Scientist: The target is a YCII-related domain-containing protein from Pseudomonadota: MQKYVLVYRGHPDFENREEGANHMEAWRAWSAGLGDHMVDPGMPVSAVHRINPNRSVTAGDPSDPLAGVTIIQAESMEQAVELASKCPHLDAGGSMEVAEAMDMEM

The starting design is an antibody Fv, numbered sequentially along each chain: VH: QVQLQQSGAELVRPGTSVKVSCKASGYSFLMYDIQWIKQRPGQGLEWIGVILPMYDLTDYNANFKGKATLTADKSSSIVYMQLSSLTSDDSAVYFCARMVIGKDGASHYWGQGTTLTVSS VL: DVVMTQTPLSLPVSLGDQASISCSSSQSLLDDDGDDLLHWYLQKPGQSPKLLIYKASNRDSGVPDRFSGSGSGTYFTLKISRVEAEDLGVYFCSQDRYSPITFGGGTKLEIK

The two are predicted to dock like this:
């Protein structure tokens, strides 16, 4: 199976802890349901810095922030998108990018 | 193995504050709630509150609002409970436990407890 | 707050006896999915509570089959078919259907 990088965009904004906990439960269920497709559940991120070509450091895009990364594997881009389209992050108002990983023999 | 390791016993004076730690290991720390429970001798168990570390979201028993403050250090996988304006009524054993509120709110994993003694 | 009432407060037994502990709640603990959000714990002296039964009737992993839970709604029972020395301690019920989470007052299981 080919690896795909799932990029999470947008931070969820919950009114209370119960909403956040319910979202996390849904994410765990989705993640477990991936089975052999899951390679690395990854990590959420909160602080993003951009290093520009002149080496200056600016903040990341606040209107569509990077919120996390997951690595999965699938038989095709179509399958990878289908798996990602069921992610609860989309229900929380976020968006996702699915990127095909290129093999690098090191 | 899931483990919750709490900080050691505390002997403190009335009117001060104390911070008790609960270090989590063996699971994805950000993915689960941590609750705190108070036990005084002969008085059973009282729920203090819960923190969801991923979003720094908390919920408190009304009896502990203003008394207890729950925070998380995501980089070290530690939850803290700060108790303020201590009195002798705060003398107890305090437990942290991992839980999910809602359909599966039972706690299989507990810290070993931290004894707090508030004495003049 | 949901009040949890346990009976008896103390339950003296001989080894090998059956023991029965009751827990009642001031509100129904049955949720919309048909689960009773009622749990049973055992706490031995100097130890943390140990989960025995979750959602009224499900034994936690590693809990002996002599422990069984039953009941629904507002009344629940924990039974021990043959009490062993390792079963002695204080039993608590708890509910998490409603915030705040509340506990019963405890039942001390002890040898006559």
């Amino acid at each position: 199976m080919q690896k795909y990088v799932l990029v999470y965009r947008g931070h969820p904004d919950f009114e209370n802890r119960e909403e956040g906990a319910n979202h996390m439960e849904a994410w765990r269920a989705w993640s477990a349901g991936l089975g052999d497709h899951m390679v690395d559940p990854g990590m959420p991120v909160s602080a993003v810095h951009r290093i520009n070509p002149n080496r200056s450091v600016t903040a990341g895009d606040p209107s569509d922030p990077l919120a996390g990364v997951t690595i999965i594997q699938a038989e095709s881009m179509e399958q990878a998108v289908e798996l990602a389209s069921k992610c609860p992050h989309l229900d929380a108002g976020g968006s996702m990018e699915v990127a095909e990983a290129m093999d690098m023999e090191m | 193995q899931v483990q919750l390791q709490q900080s050691g016993a505390e002997l403190v004076r009335p009117g001060t504050s104390v911070k008790v730690s609960c270090k989590a290991s063996g699971y994805s720390f950000l993915m689960y709630d941590i609750q705190w429970i108070k036990q005084r001798p002969g008085q059973g168990l009282e729920w203090i509150g819960v923190i969801l570390p991923m979003y720094d979201l908390t919920d408190y028993n009304a009896n502990f609002k203003g008394k207890a403050t729950l925070t998380a250090d995501k980089s070290s996988s530690i939850v803290y409970m700060q108790l303020s304006s201590l009195t002798s009524d705060d003398s107890a054993v305090y437990f942290c436990a991992r839980m999910v509120i809602g359909k599966d709110g039972a706690s299989h994993y507990w810290g070993q407890g931290t004894t707090l003694t508030v004495s003049s | 707050d949901v009040v949890m009432t346990q009976t008896p407060l103390s339950l003296p037994v001989s080894l090998g006896d059956q023991a029965s502990i009751s827990c009642s709640s001031s509100q129904s603990l049955l949720d919309d999915d048909g689960d009773d959000l009622l749990h049973w714990y055992l706490q031995k002296p100097g130890q943390s509570p140990k989960l025995l039964i979750y959602k009224a009737s499900n034994r936690d992993s590693g809990v002996p089959d002599r422990f069984s839970g039953s009941g629904s709604g507002t009344y629940f029972t924990l039974k021990i078919s043959r009490v062993e020395a390792e079963d002695l301690g204080v039993y608590f019920c708890s509910q998490d259907r409603y915030s705040p989470i509340t506990f019963g007052g405890g039942t001390k299981l002890e040898i006559k």

How does it sit?

Colleague: Every structure and outcome here is computed, and nothing is measured. The Fv binds through CDR-H1 and CDR-H2. In CDR-H1, VH D33 forms a salt bridge with target R17. VH M31 lies against target M24, W27 and R28, and its backbone hydrogen-bonds to that arginine. VH Y32 also meets target R28, and VH L30 meets target P44.

In CDR-H2, VH L52, M54 and Y55 surround target M24, with Y55 extending to target P12 and F14. VH V50 and L57 rest against target R17.

Scientist: What does VH D33→N do in the first trial?

Colleague: It ranks lower than the starting design. The salt bridge to target R17 needs a negative charge, and with neutral asparagine the Fv has no reliable placement. The two side chains are similar in size, so charge probably matters here.

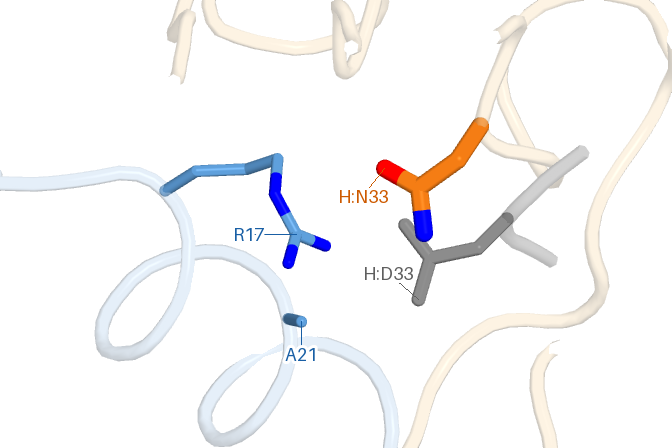
VH D33→N near target R17 and A21, with the old side chain gray, the new one orange and target residues blue. Only one of the repeated predictions is pictured each time, with dashes for its possible hydrogen bonds; only those that persist from model to model count as bonds in the text.

Scientist: And VH Y55→F?

Colleague: The modelled interface improves, and this becomes the parent sequence. Phenylalanine keeps tyrosine's contacts with target P12, F14, G20 and M24 and adds H23, although VH L57 loses target F14. The ring may settle better into this largely nonpolar patch without a hydroxyl to accommodate.

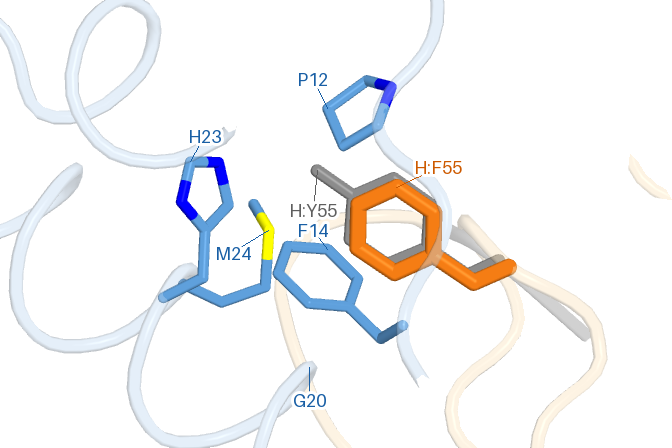
VH Y55→F with target P12, F14, G20, H23 and M24.

Scientist: What about VH D33→E?

Colleague: It is predicted to improve binding and is carried forward with VH F55. Glutamate preserves the salt bridge and also packs against target R17. Its extra methylene plausibly lets it lie along the arginine while pairing with its charge.

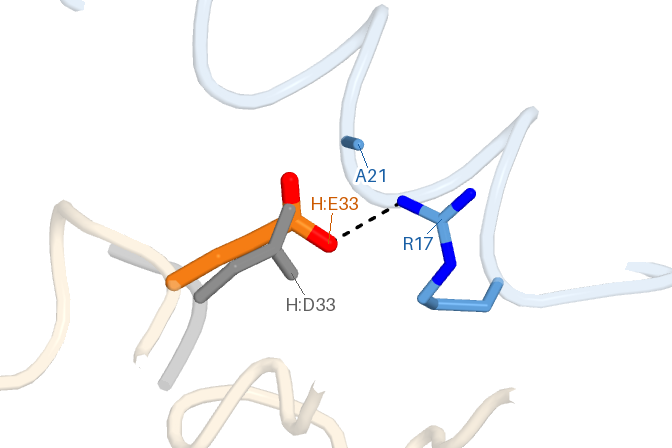
VH D33→E beside target R17 and A21.

Scientist: How does VH L52→N fare?

Colleague: Predicted binding is weaker than for the parent sequence. Leucine covers target G20 and M24, whereas asparagine makes no lasting contact. VH L57 regains target F14, but VH M31 loses target W27 and VH Y32 loses target R28. A polar amide seems a poor match for this nonpolar helix face.

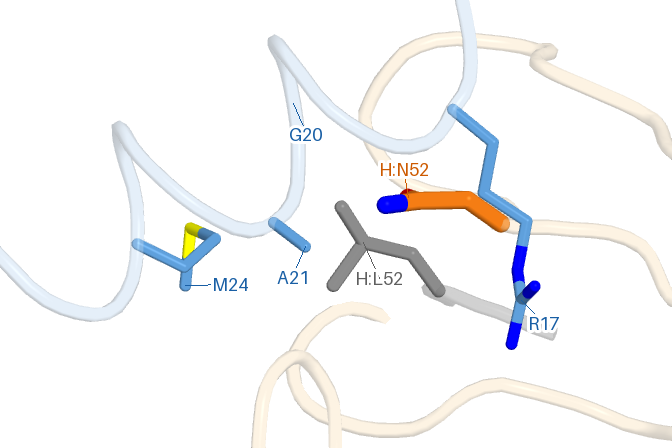
VH L52→N with target R17, G20, A21 and M24.

Scientist: Suppose we make VH E33→Y.

Colleague: That ranks far lower. The glutamate's salt bridge and packing with target R17 give way to an uncertain binding arrangement. An aromatic ring can stack on arginine, but here it apparently cannot replace the acid, and its bulk may add to the problem.

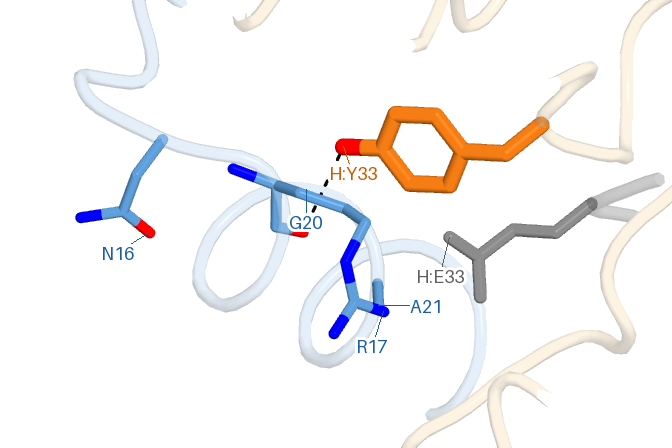
VH E33→Y with target N16, R17, G20 and A21.

Scientist: What happens with VH M31→R?

Colleague: The modelled interface deteriorates sharply. Arginine keeps the contacts with target M24 and W27 and the backbone hydrogen bond to target R28, but no longer packs against that residue. This is a small change for so large an effect. A likely further cost is placing a positive charge among nonpolar groups and near another arginine.

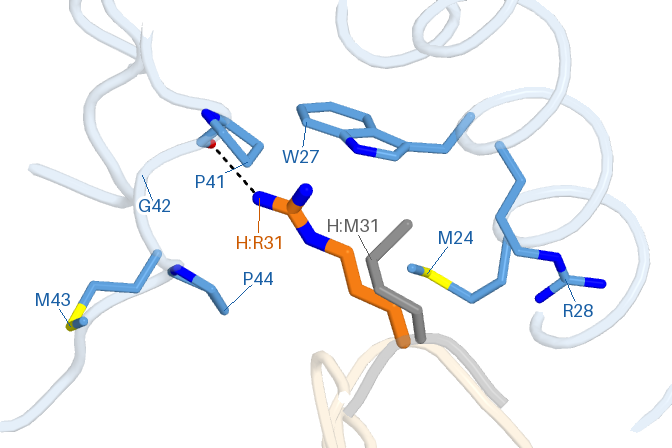
VH M31→R with target M24, W27, R28 and P41 to P44.

Scientist: And the substitution VH L52→G?

Colleague: It is predicted to be very damaging. Glycine has no side chain to cover target G20 and M24. VH I101 picks up target A21 and M24, and VH L57 picks up target F14, but VH Y32 loses target R28 and VH E33 stops packing on target R17. Together with the asparagine result, this suggests that leucine's hydrophobic bulk helps seat both loops.

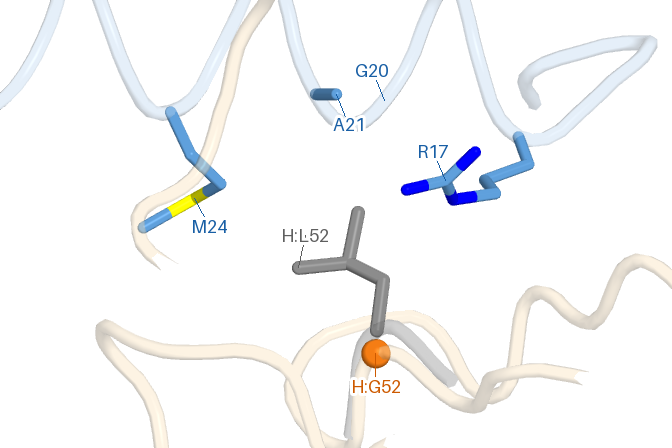
VH L52→G with target R17, G20, A21 and M24.

Scientist: What does VH S28→R give?

Colleague: Stronger predicted binding, so it joins VH E33 and F55 in the parent sequence. Serine has no consistent contact, while arginine reaches a target loop, lying against P41 and hydrogen-bonding to the backbone of G42. Its length and hydrogen-bond donors seem to suit this edge of the site.

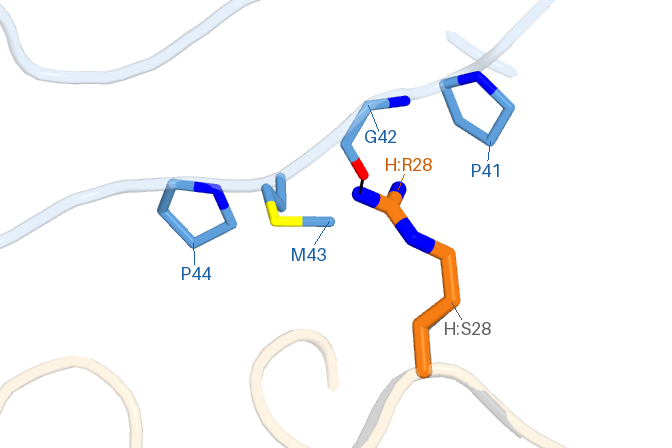
VH S28→R beside target P41, G42, M43 and P44.

Scientist: How about VH F55→L?

Colleague: This trial ranks lower. Leucine retains target F14 but gives up P12, G20, H23 and M24, and VH L57 loses target N16. Being hydrophobic appears insufficient, since both aromatic residues span a patch that leucine does not.

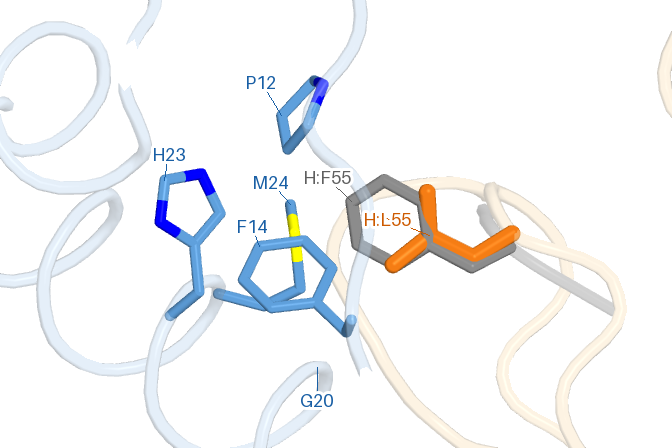
VH F55→L with target P12, F14, G20, H23 and M24.

Scientist: What of VL D36→N, in CDR-L1?

Colleague: It is predicted to be tolerated, with no real gain, so the parent sequence stands. Neither residue engages the target, which probably explains why removing this charge matters so little.

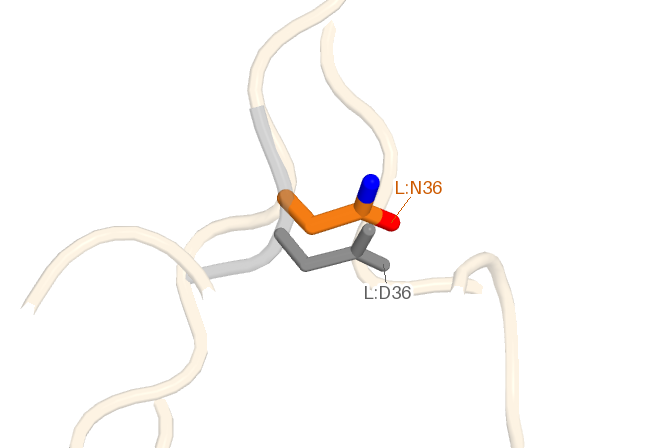
VL D36→N, with no target residue close enough to draw.

Scientist: And VH K103→P, in CDR-H3?

Colleague: Predicted binding is essentially unchanged, and lysine stays. Proline removes a charge and restricts the backbone, but neither residue holds a contact with the target.

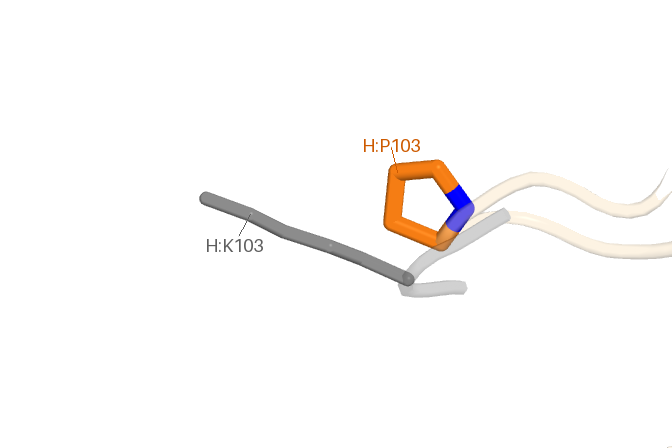
VH K103→P, with no target residue near enough to show.

Scientist: What comes of VH E33→R?

Colleague: It is predicted to impair binding severely. The pairing with target R17 is gone, and no dependable pose emerges. Repulsion between the arginines is a reasonable inference. Of the residues tried here, only the acids support a well-defined complex.

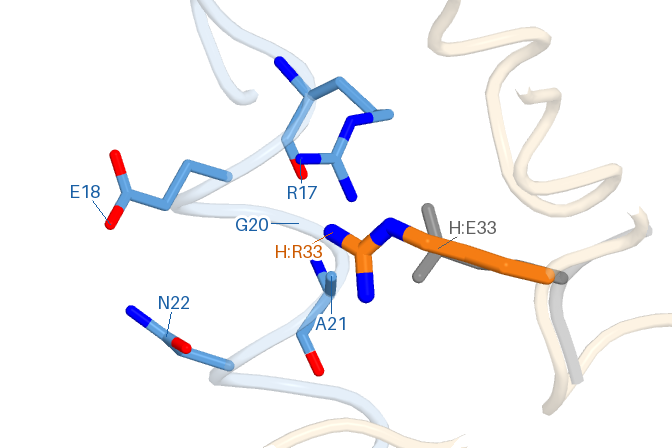
VH E33→R laid onto the parent sequence's pose, with target R17, E18, G20, A21 and N22.

Scientist: How does VH V100→N compare?

Colleague: The modelled interface deteriorates. Valine only grazes target R28, and asparagine loses even that, while VH L57 regains target F14. These contacts do not explain the drop well. Valine may help support the surrounding loops.

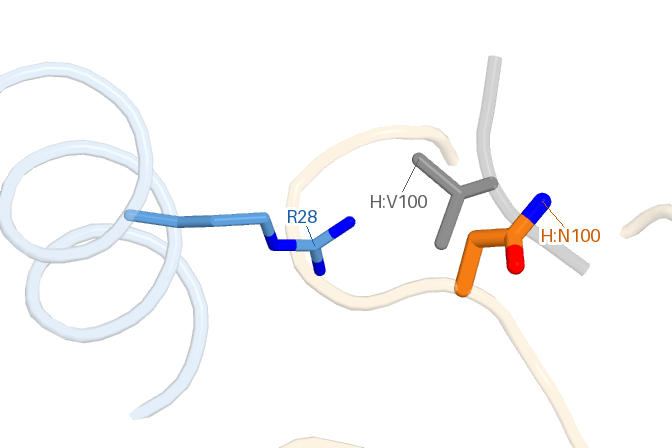
VH V100→N near target R28.

Scientist: What about VL S99→L, in CDR-L3?

Colleague: It ranks about level with the parent sequence and is not kept. Serine makes no stable contact, and leucine just brushes target R17, apparently too lightly to matter.

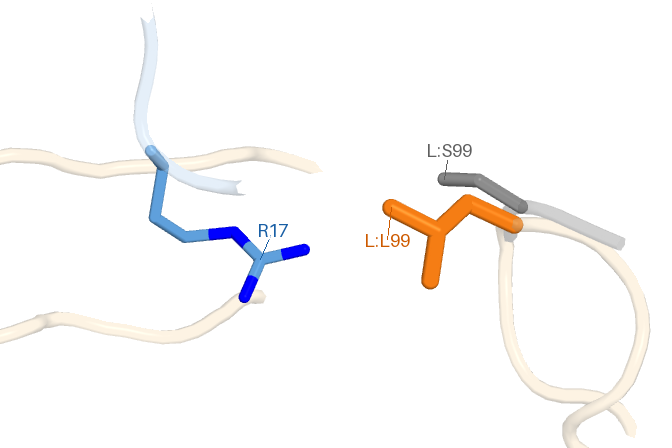
VL S99→L near target R17.

Scientist: And VH G102→S?

Colleague: Predicted binding hardly shifts, so glycine remains. Neither residue has a persistent target contact, and this part of CDR-H3 seems to have room for a small side chain.

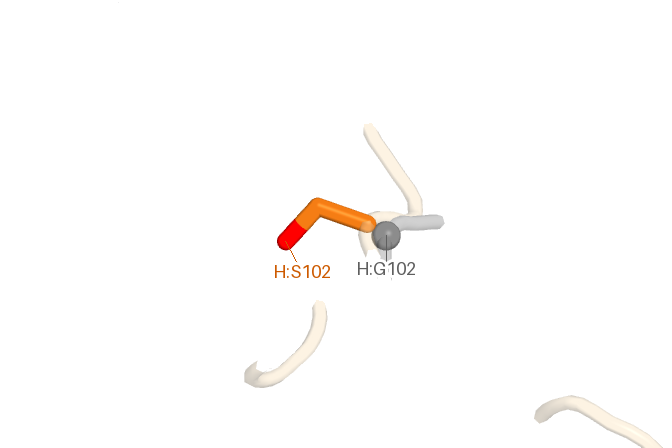
VH G102→S, with no target residue within drawing range.

Scientist: Which design is best overall?

Colleague: The one carrying VH S28→R/D33→E/Y55→F, which ranks far higher than the start and has a confidently predicted interface: VH: QVQLQQSGAELVRPGTSVKVSCKASGYRFLMYEIQWIKQRPGQGLEWIGVILPMFDLTDYNANFKGKATLTADKSSSIVYMQLSSLTSDDSAVYFCARMVIGKDGASHYWGQGTTLTVSS VL: DVVMTQTPLSLPVSLGDQASISCSSSQSLLDDDGDDLLHWYLQKPGQSPKLLIYKASNRDSGVPDRFSGSGSGTYFTLKISRVEAEDLGVYFCSQDRYSPITFGGGTKLEIK

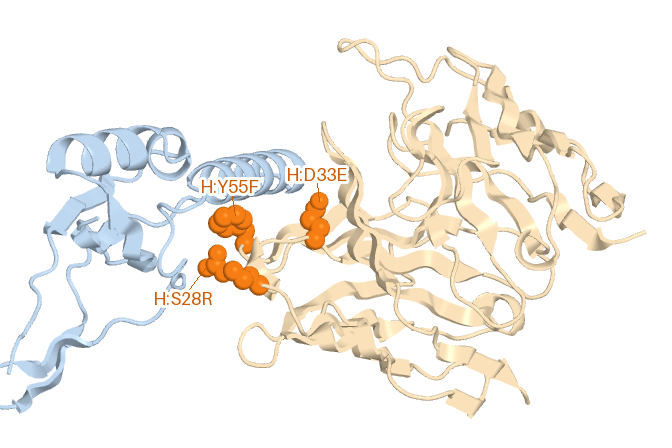
The whole final complex, with the target pale blue, the binder pale orange and side chains that differ from the start as orange spheres.

Scientist: So what does this target want from a binder?

Colleague: The predictions favor an interface carried by CDR-H1 and CDR-H2. Target R17 wants an acid at VH 33, preferably glutamate. VH D59 also forms a salt bridge with it in the final model, though no trial tests that position. The surface around target M24 favors nonpolar side chains: methionine at VH 31, leucine at VH 52 and phenylalanine at VH 55. At the edge, arginine at VH 28 adds a hydrogen bond to the backbone of target G42.

The predictions argue against losing or reversing the charge at VH 33, putting arginine at VH 31, shrinking VH 52 or making it polar, trading the ring at VH 55 for leucine, and replacing VH V100 with asparagine. The substitutions tried at VH 102, VH 103, VL 36 and VL 99, all with little or no target contact, make no appreciable difference.